The binder covers a patch of short strands and loops on an alanyl-tRNA synthetase from Gemmataceae, where hydrophobic side chains sit among polar groups and exposed backbone. All structures and binding effects here are computed predictions, not laboratory measurements.

Target: MRALIATLALVTGQFGFAEQPAKKDLPKPLPDNVIKAWKDAGATVGWMKVEASGVLSFVEKPEAGAIPAFRFLKWKDGVVGKLPAPEASFGLDLAKTEVTDAGLKELANLKNLASLALCETKVTDAAVEALQKVLPKCFIFHC

Starting binder: SAKEELKRAMEELKKDYELSSIERRFLKFLQSLLKSADDDDEQFLFVAQRFYAFREYIKKEKQ

Predicted structure:
Amino acid sequence: MRALIATLALVTGQFGFAEQPAKKDLPKPLPDNVIKAWKDAGATVGWMKVEASGVLSFVEKPEAGAIPAFRFLKWKDGVVGKLPAPEASFGLDLAKTEVTDAGLKELANLKNLASLALCETKVTDAAVEALQKVLPKCFIFHC
Amino acid sequence: SAKEELKRAMEELKKDYELSSIERRFLKFLQSLLKSADDDDEQFLFVAQRFYAFREYIKKEKQ
């Protein structure tokens, strides 16, 4: 625990004098060509963070511990499956969209999808579990 | 080892508190990531950071 505690303190910036490293801890944006393709498909570009509660939040400005992310306000089948898959960890916010269980299958090839928000959608627990088996390192938030 | 200590801390939290289904799912995800992590690698540090923030949240919200 002592080594773990010291490591956690350095990572979280618990030393108040280390607030300068928080600027170095800001996430890097995805490449411009990827961002353009996703924006042209209707995504809002932003950042996703995991709150201490486990809730996923989409924010428009980078924050320490967040990852680059896309948000769709409307879901359209066949769109996301044709987009360039980011090669760095990223998030996807599909909350409050009409994404379906079949639509979740389009996400299976997004190997670097690290966070997926699905609150207030009609996807089933079975479809979420199936996607989780394909993307075992993706945190899928379904409420 | 640090990994075994974190495993134990996760099981203790699960045993000591009544977690909601969302909270339980998040903890299960962290436990899954820990299994594939090596001591002190980047994945381990990510899991540890998230777990200790989660534990502090749970302690405040459940007590």

The starting design is a 63-residue minibinder. Its second and third helices face two stretches of the target, around V50 to V55 and K137 to C143. Every replacement below is in the binder, and each trial is compared with the current lead, initially this starting design.

Provided Q43D is present in helix 3, the binder's predicted grip stays about the same. The glutamine only grazes target K137, while aspartate forms a salt bridge with it. The cost of stripping water from both charges may cancel the benefit, and the lead keeps Q43.

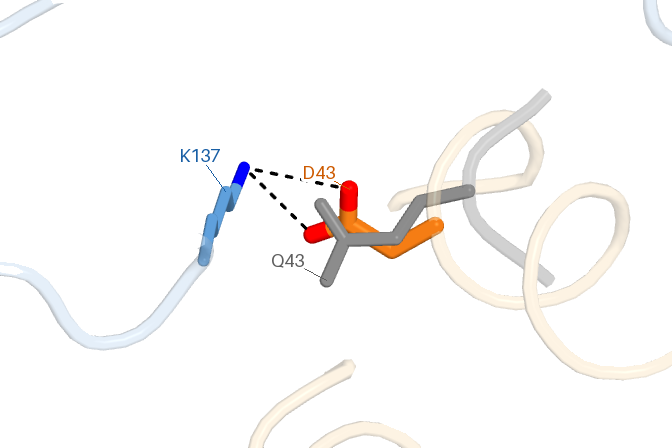
Q43D beside target K137, with the old side chain gray, the new one orange and target residues blue. Only one of the repeated predictions is pictured each time, with dashes for its possible hydrogen bonds; a bond that most other predictions lack is treated as absent in the text.

As a result of F29Y in helix 2, predicted affinity is neither gained nor lost. Phenylalanine lies against target K137, C138 and F139. Tyrosine keeps the C138 and F139 packing and hydrogen-bonds to the K137 backbone, in a shifted pose. Either ring seems to serve, and F29 stays.

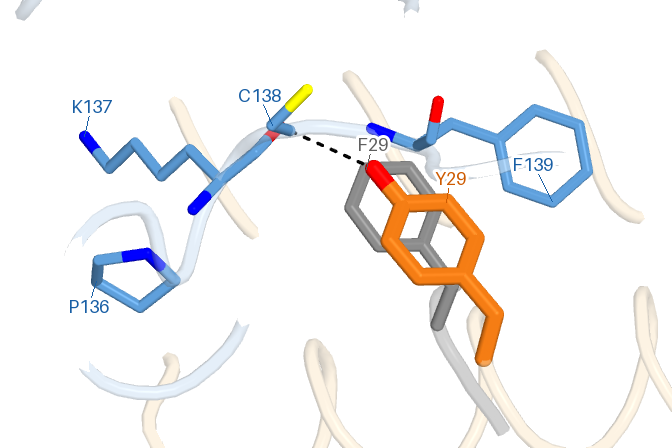
F29Y with target P136, K137, C138 and F139.

Q49N, in helix 3, appears to have no real effect on modelled binding. The shorter amide trades contact with target L8 for contact with target F17, apparently an even exchange. The lead is unchanged.

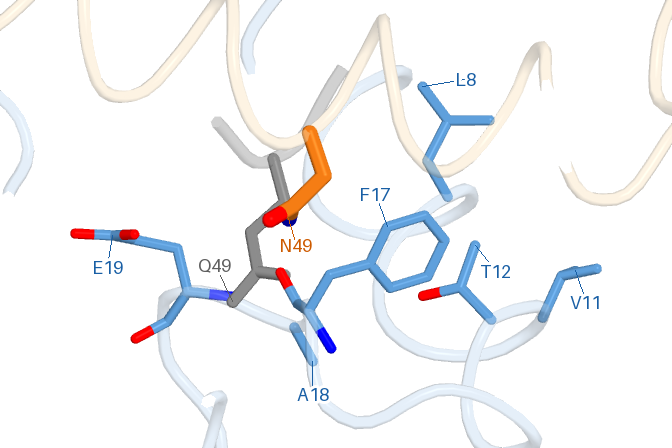
Q49N with target L8, F17 and their neighbors.

With R25Q in helix 2, the predicted association improves. Both side chains hydrogen-bond to the backbone of target H142, but glutamine also rests on target F141, and binder I22 picks up target G54, V55 and F139. The shorter, neutral side chain probably lets the helix settle closer. This becomes the current lead.

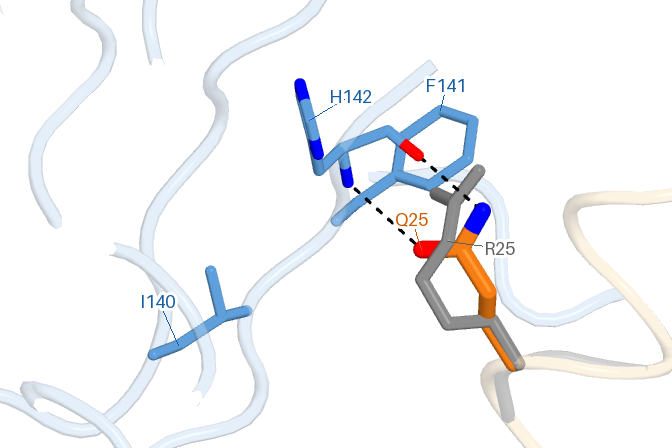
R25Q with target I140, F141 and H142, the old binder laid onto the new pose.

Provided I22A is present in helix 2, the binder's hold is expected to loosen. Isoleucine spans target G54, V55, F139 and F141, whereas alanine reaches only F141, and the pose moves. A methyl group seems too small to cover this hydrophobic patch, so I22 stays.

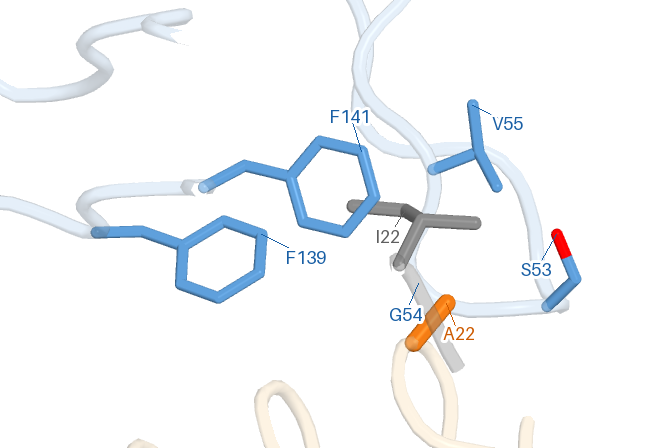
I22A with target G54, V55, F139 and F141.

As a result of F54L in helix 3, predicted affinity rises sharply. Both residues sit against target S53, so the contacts don't explain the gain; leucine may simply fit this loop better than a broad, rigid ring. The current lead now carries R25Q/F54L.

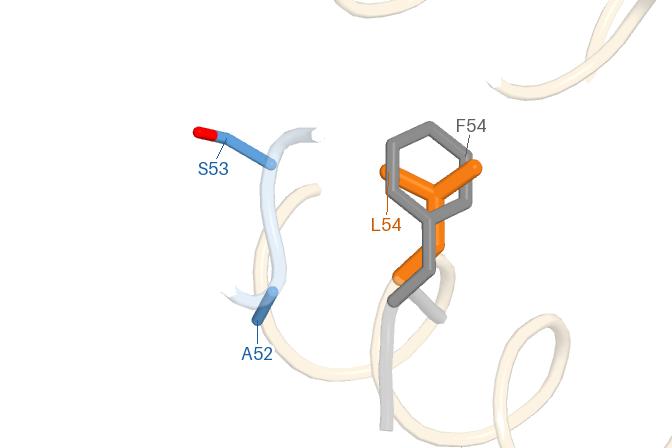
F54L beside target A52 and S53.

L54K appears to impair modelled binding severely. Leucine nestles against target S53, but with lysine no reliable bound arrangement emerges. Pressing a charge against the loop could be costly, and the replacement is dropped.

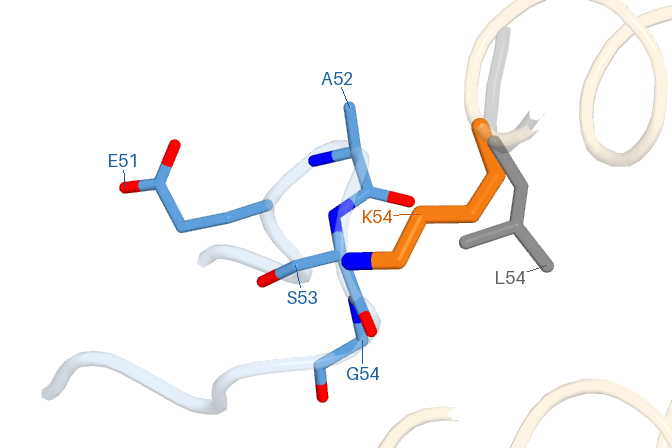
L54K laid onto the earlier design's pose, near target E51 to G54.

With F26L in helix 2, the predicted association deteriorates badly. Phenylalanine bridges both target stretches by touching V50, G54 and F139. Leucine misses V50, and binder I22 loses target F139 too. Hydrophobicity without the ring's reach seems insufficient, so F26 stays.

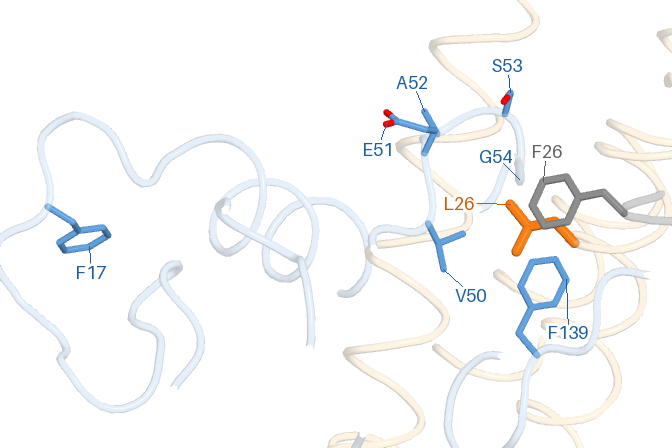
F26L with target V50, G54, F139 and nearby residues.

Provided R50E is present in helix 3, the predicted hold becomes far weaker. In the current lead, arginine only brushes target V50, E51 and A52, yet glutamate leaves the binder without a dependable pose. Repulsion from target E51 may contribute. The lead keeps R50.

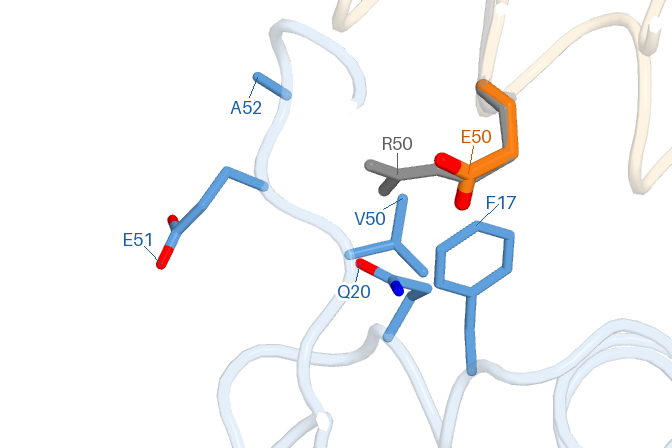
R50E laid onto the earlier design's pose, near target V50, E51 and A52.

As a result of Q25Y, much of the predicted affinity is lost. Tyrosine still leans on target F141, but the hydrogen bond to the target H142 backbone disappears, as does the contact between binder I22 and target F139. The ring probably cannot stand in for a well-placed amide, and Q25 stays.

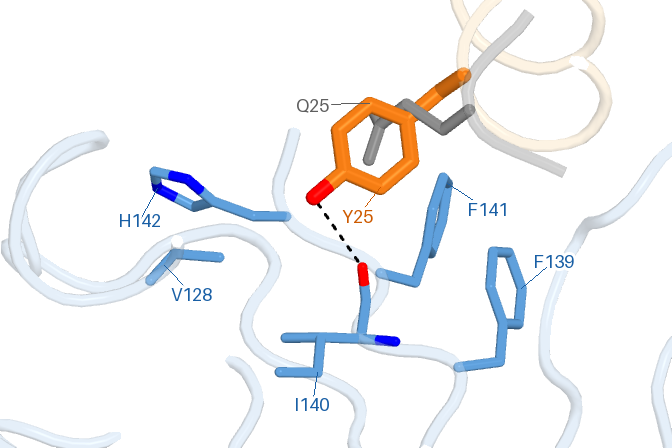
Q25Y with target F139 to H142.

R50S appears to impair binding in the model. Arginine's light touch on target V50 to A52 gives way to no consistent contact, and the binder repositions. Serine is likely too short to reach the target, and it is not kept.

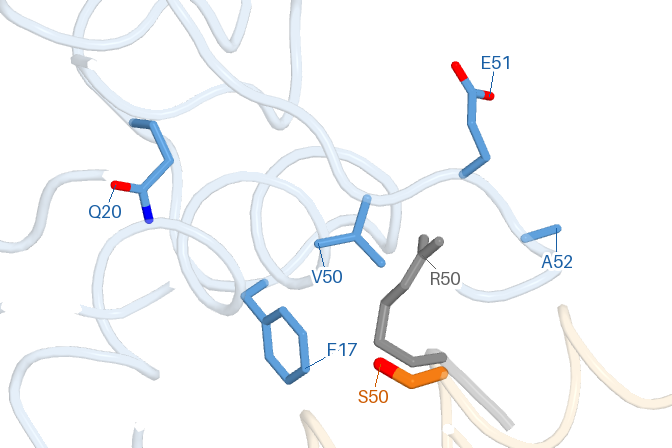
R50S near target V50, E51 and A52.

With F26E, the modelled association deteriorates drastically. The ring that lies on target V50, G54 and F139 becomes a carboxylate, and no convincing pose remains. A charge is presumably hard to bury on this nonpolar surface. The lead is unchanged.

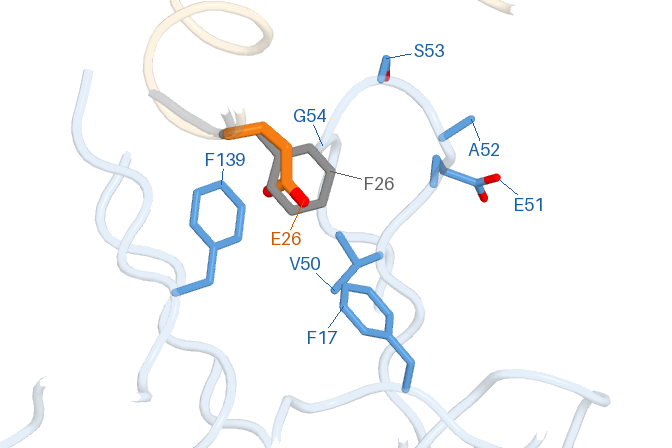
F26E laid onto the earlier design's pose, near target V50, G54 and F139.

Provided Q25L is present, the binder's hold is predicted to loosen greatly. Leucine touches target F139 as well as F141, but its side chain cannot hydrogen-bond to target H142. The pose shifts, and binder I22 again loses target F139. As with tyrosine, hydrophobic contact doesn't seem to replace that bond, so Q25 stays.

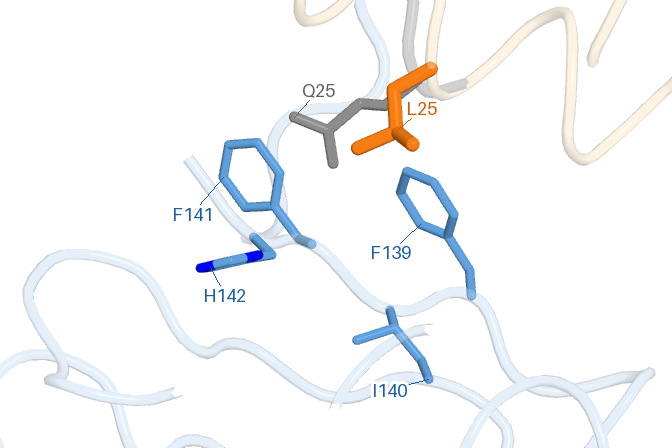
Q25L with target F139 to H142.

As a result of L45E in helix 3, computed affinity is essentially unchanged. Leucine merely skims target L8, and glutamate makes no lasting contact. This position seems peripheral enough to tolerate a charge, but the lead keeps L45.

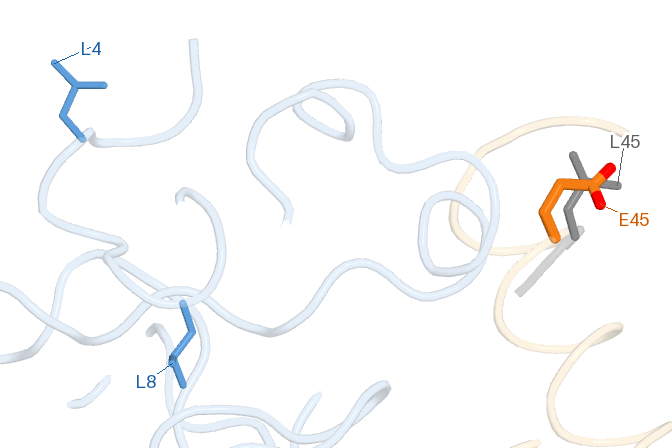
L45E near target L4 and L8.

R50M appears to impair predicted binding heavily. Methionine offers much of arginine's length beside target V50 to A52, yet no trustworthy pose results. Together with glutamate and serine, this suggests that arginine's charged, hydrogen-donating tip matters more than its light contacts imply. R50 stays.

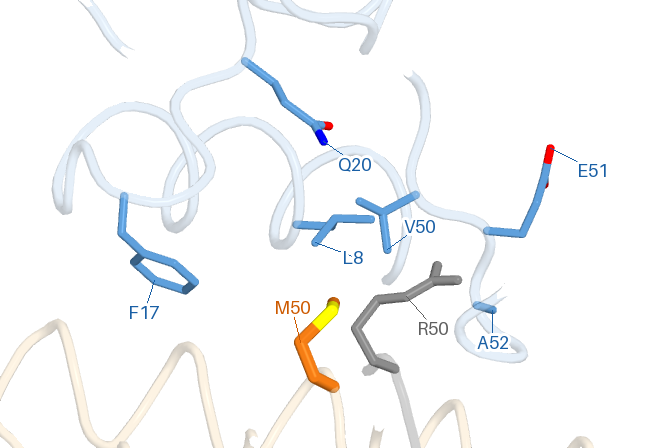
R50M laid onto the earlier design's pose, near target V50, E51 and A52.

With L54A, the predicted association deteriorates. Leucine's packing on target S53 shrinks to a glancing contact with target A52, and the pose changes. Given the results for phenylalanine and lysine, a medium-sized nonpolar side chain seems to fit best, and L54 is retained.

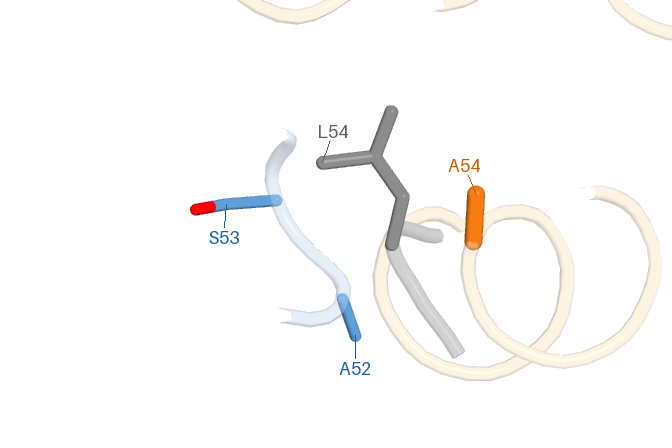
L54A beside target A52 and S53.

Provided F46Q is present in helix 3, the binder's hold is expected to tighten. Phenylalanine presses on target T12, F15 and F17, near the N terminus, while glutamine has no stable partner and the pose shifts. Lost contacts alone don't explain a gain, though releasing that segment may let the binder sit better on the main patch. The current lead becomes R25Q/F46Q/F54L.

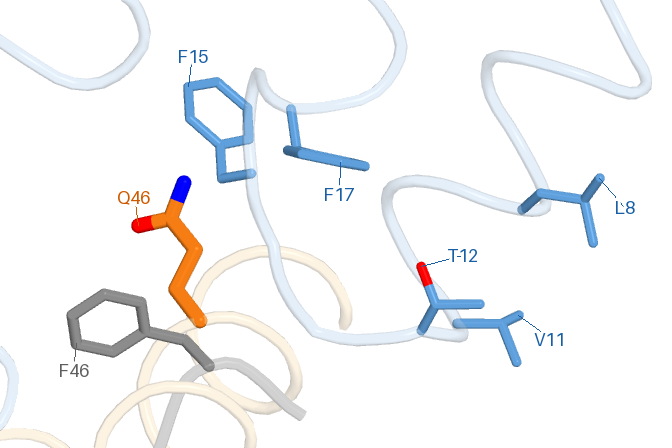
F46Q with target T12, F15, F17 and their neighbors.

As a result of F26L, now on this newer lead, predicted affinity is lost, though less dramatically than before. Leucine again keeps target G54 and F139 but misses V50, and binder I22 loses target F139. Binder R50 now packs against target V50, which may soften the loss. F26 stays.

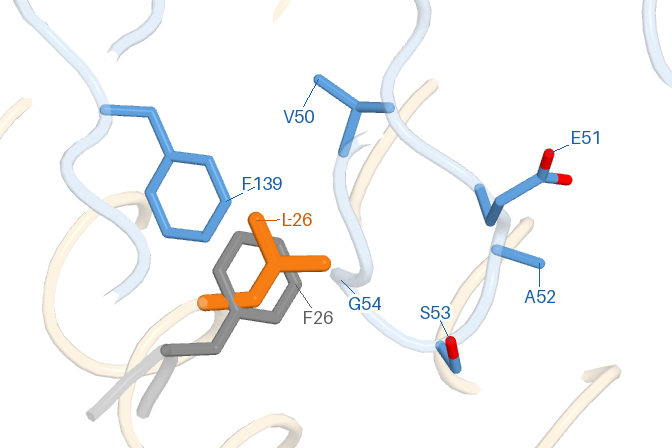
F26L with target V50 to G54 and F139.

The best design overall is R25Q/F46Q/F54L. It has a confidently modelled interface and is predicted to bind far better than the starting design.

Final binder: SAKEELKRAMEELKKDYELSSIERQFLKFLQSLLKSADDDDEQFLQVAQRFYALREYIKKEKQ

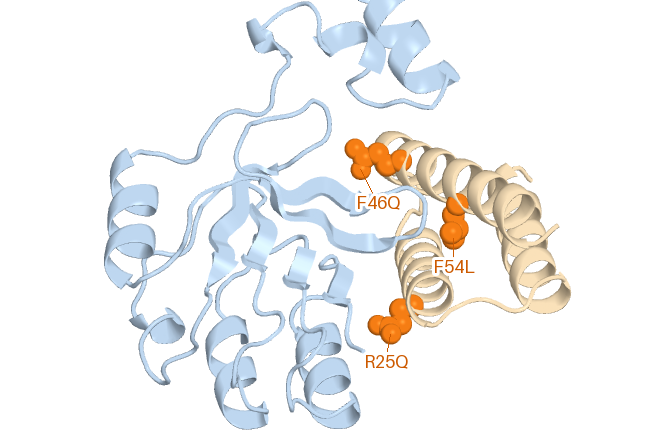
The whole final complex, with the target pale blue, the binder pale orange and the side chains that differ from the start as orange spheres.

On helix 2, the predictions favor a substantial hydrophobic side chain at binder position 22, such as isoleucine, to cover target G54, V55, F139 and F141. They favor phenylalanine at 26 to reach from target V50 to F139, and glutamine at 25 to rest on target F141 while bonding to the H142 backbone. Either phenylalanine or tyrosine suits position 29, along target K137 to F139.

On helix 3, they favor leucine at 54 against target S53, glutamine over phenylalanine at 46, and arginine at 50, which hydrogen-bonds to the target V50 backbone in the final model. Binder L33 and Q43 meet target K137, and binder Y57 lies on target A52 and S53, although L33 and Y57 are untested. The replacements tried at 43, 45 and 49 make little predicted difference.

The predictions argue against shrinking binder I22, F26 or L54, placing glutamate at 26 or lysine at 54, trading the hydrogen bond at 25 for hydrophobic bulk, and giving up R50.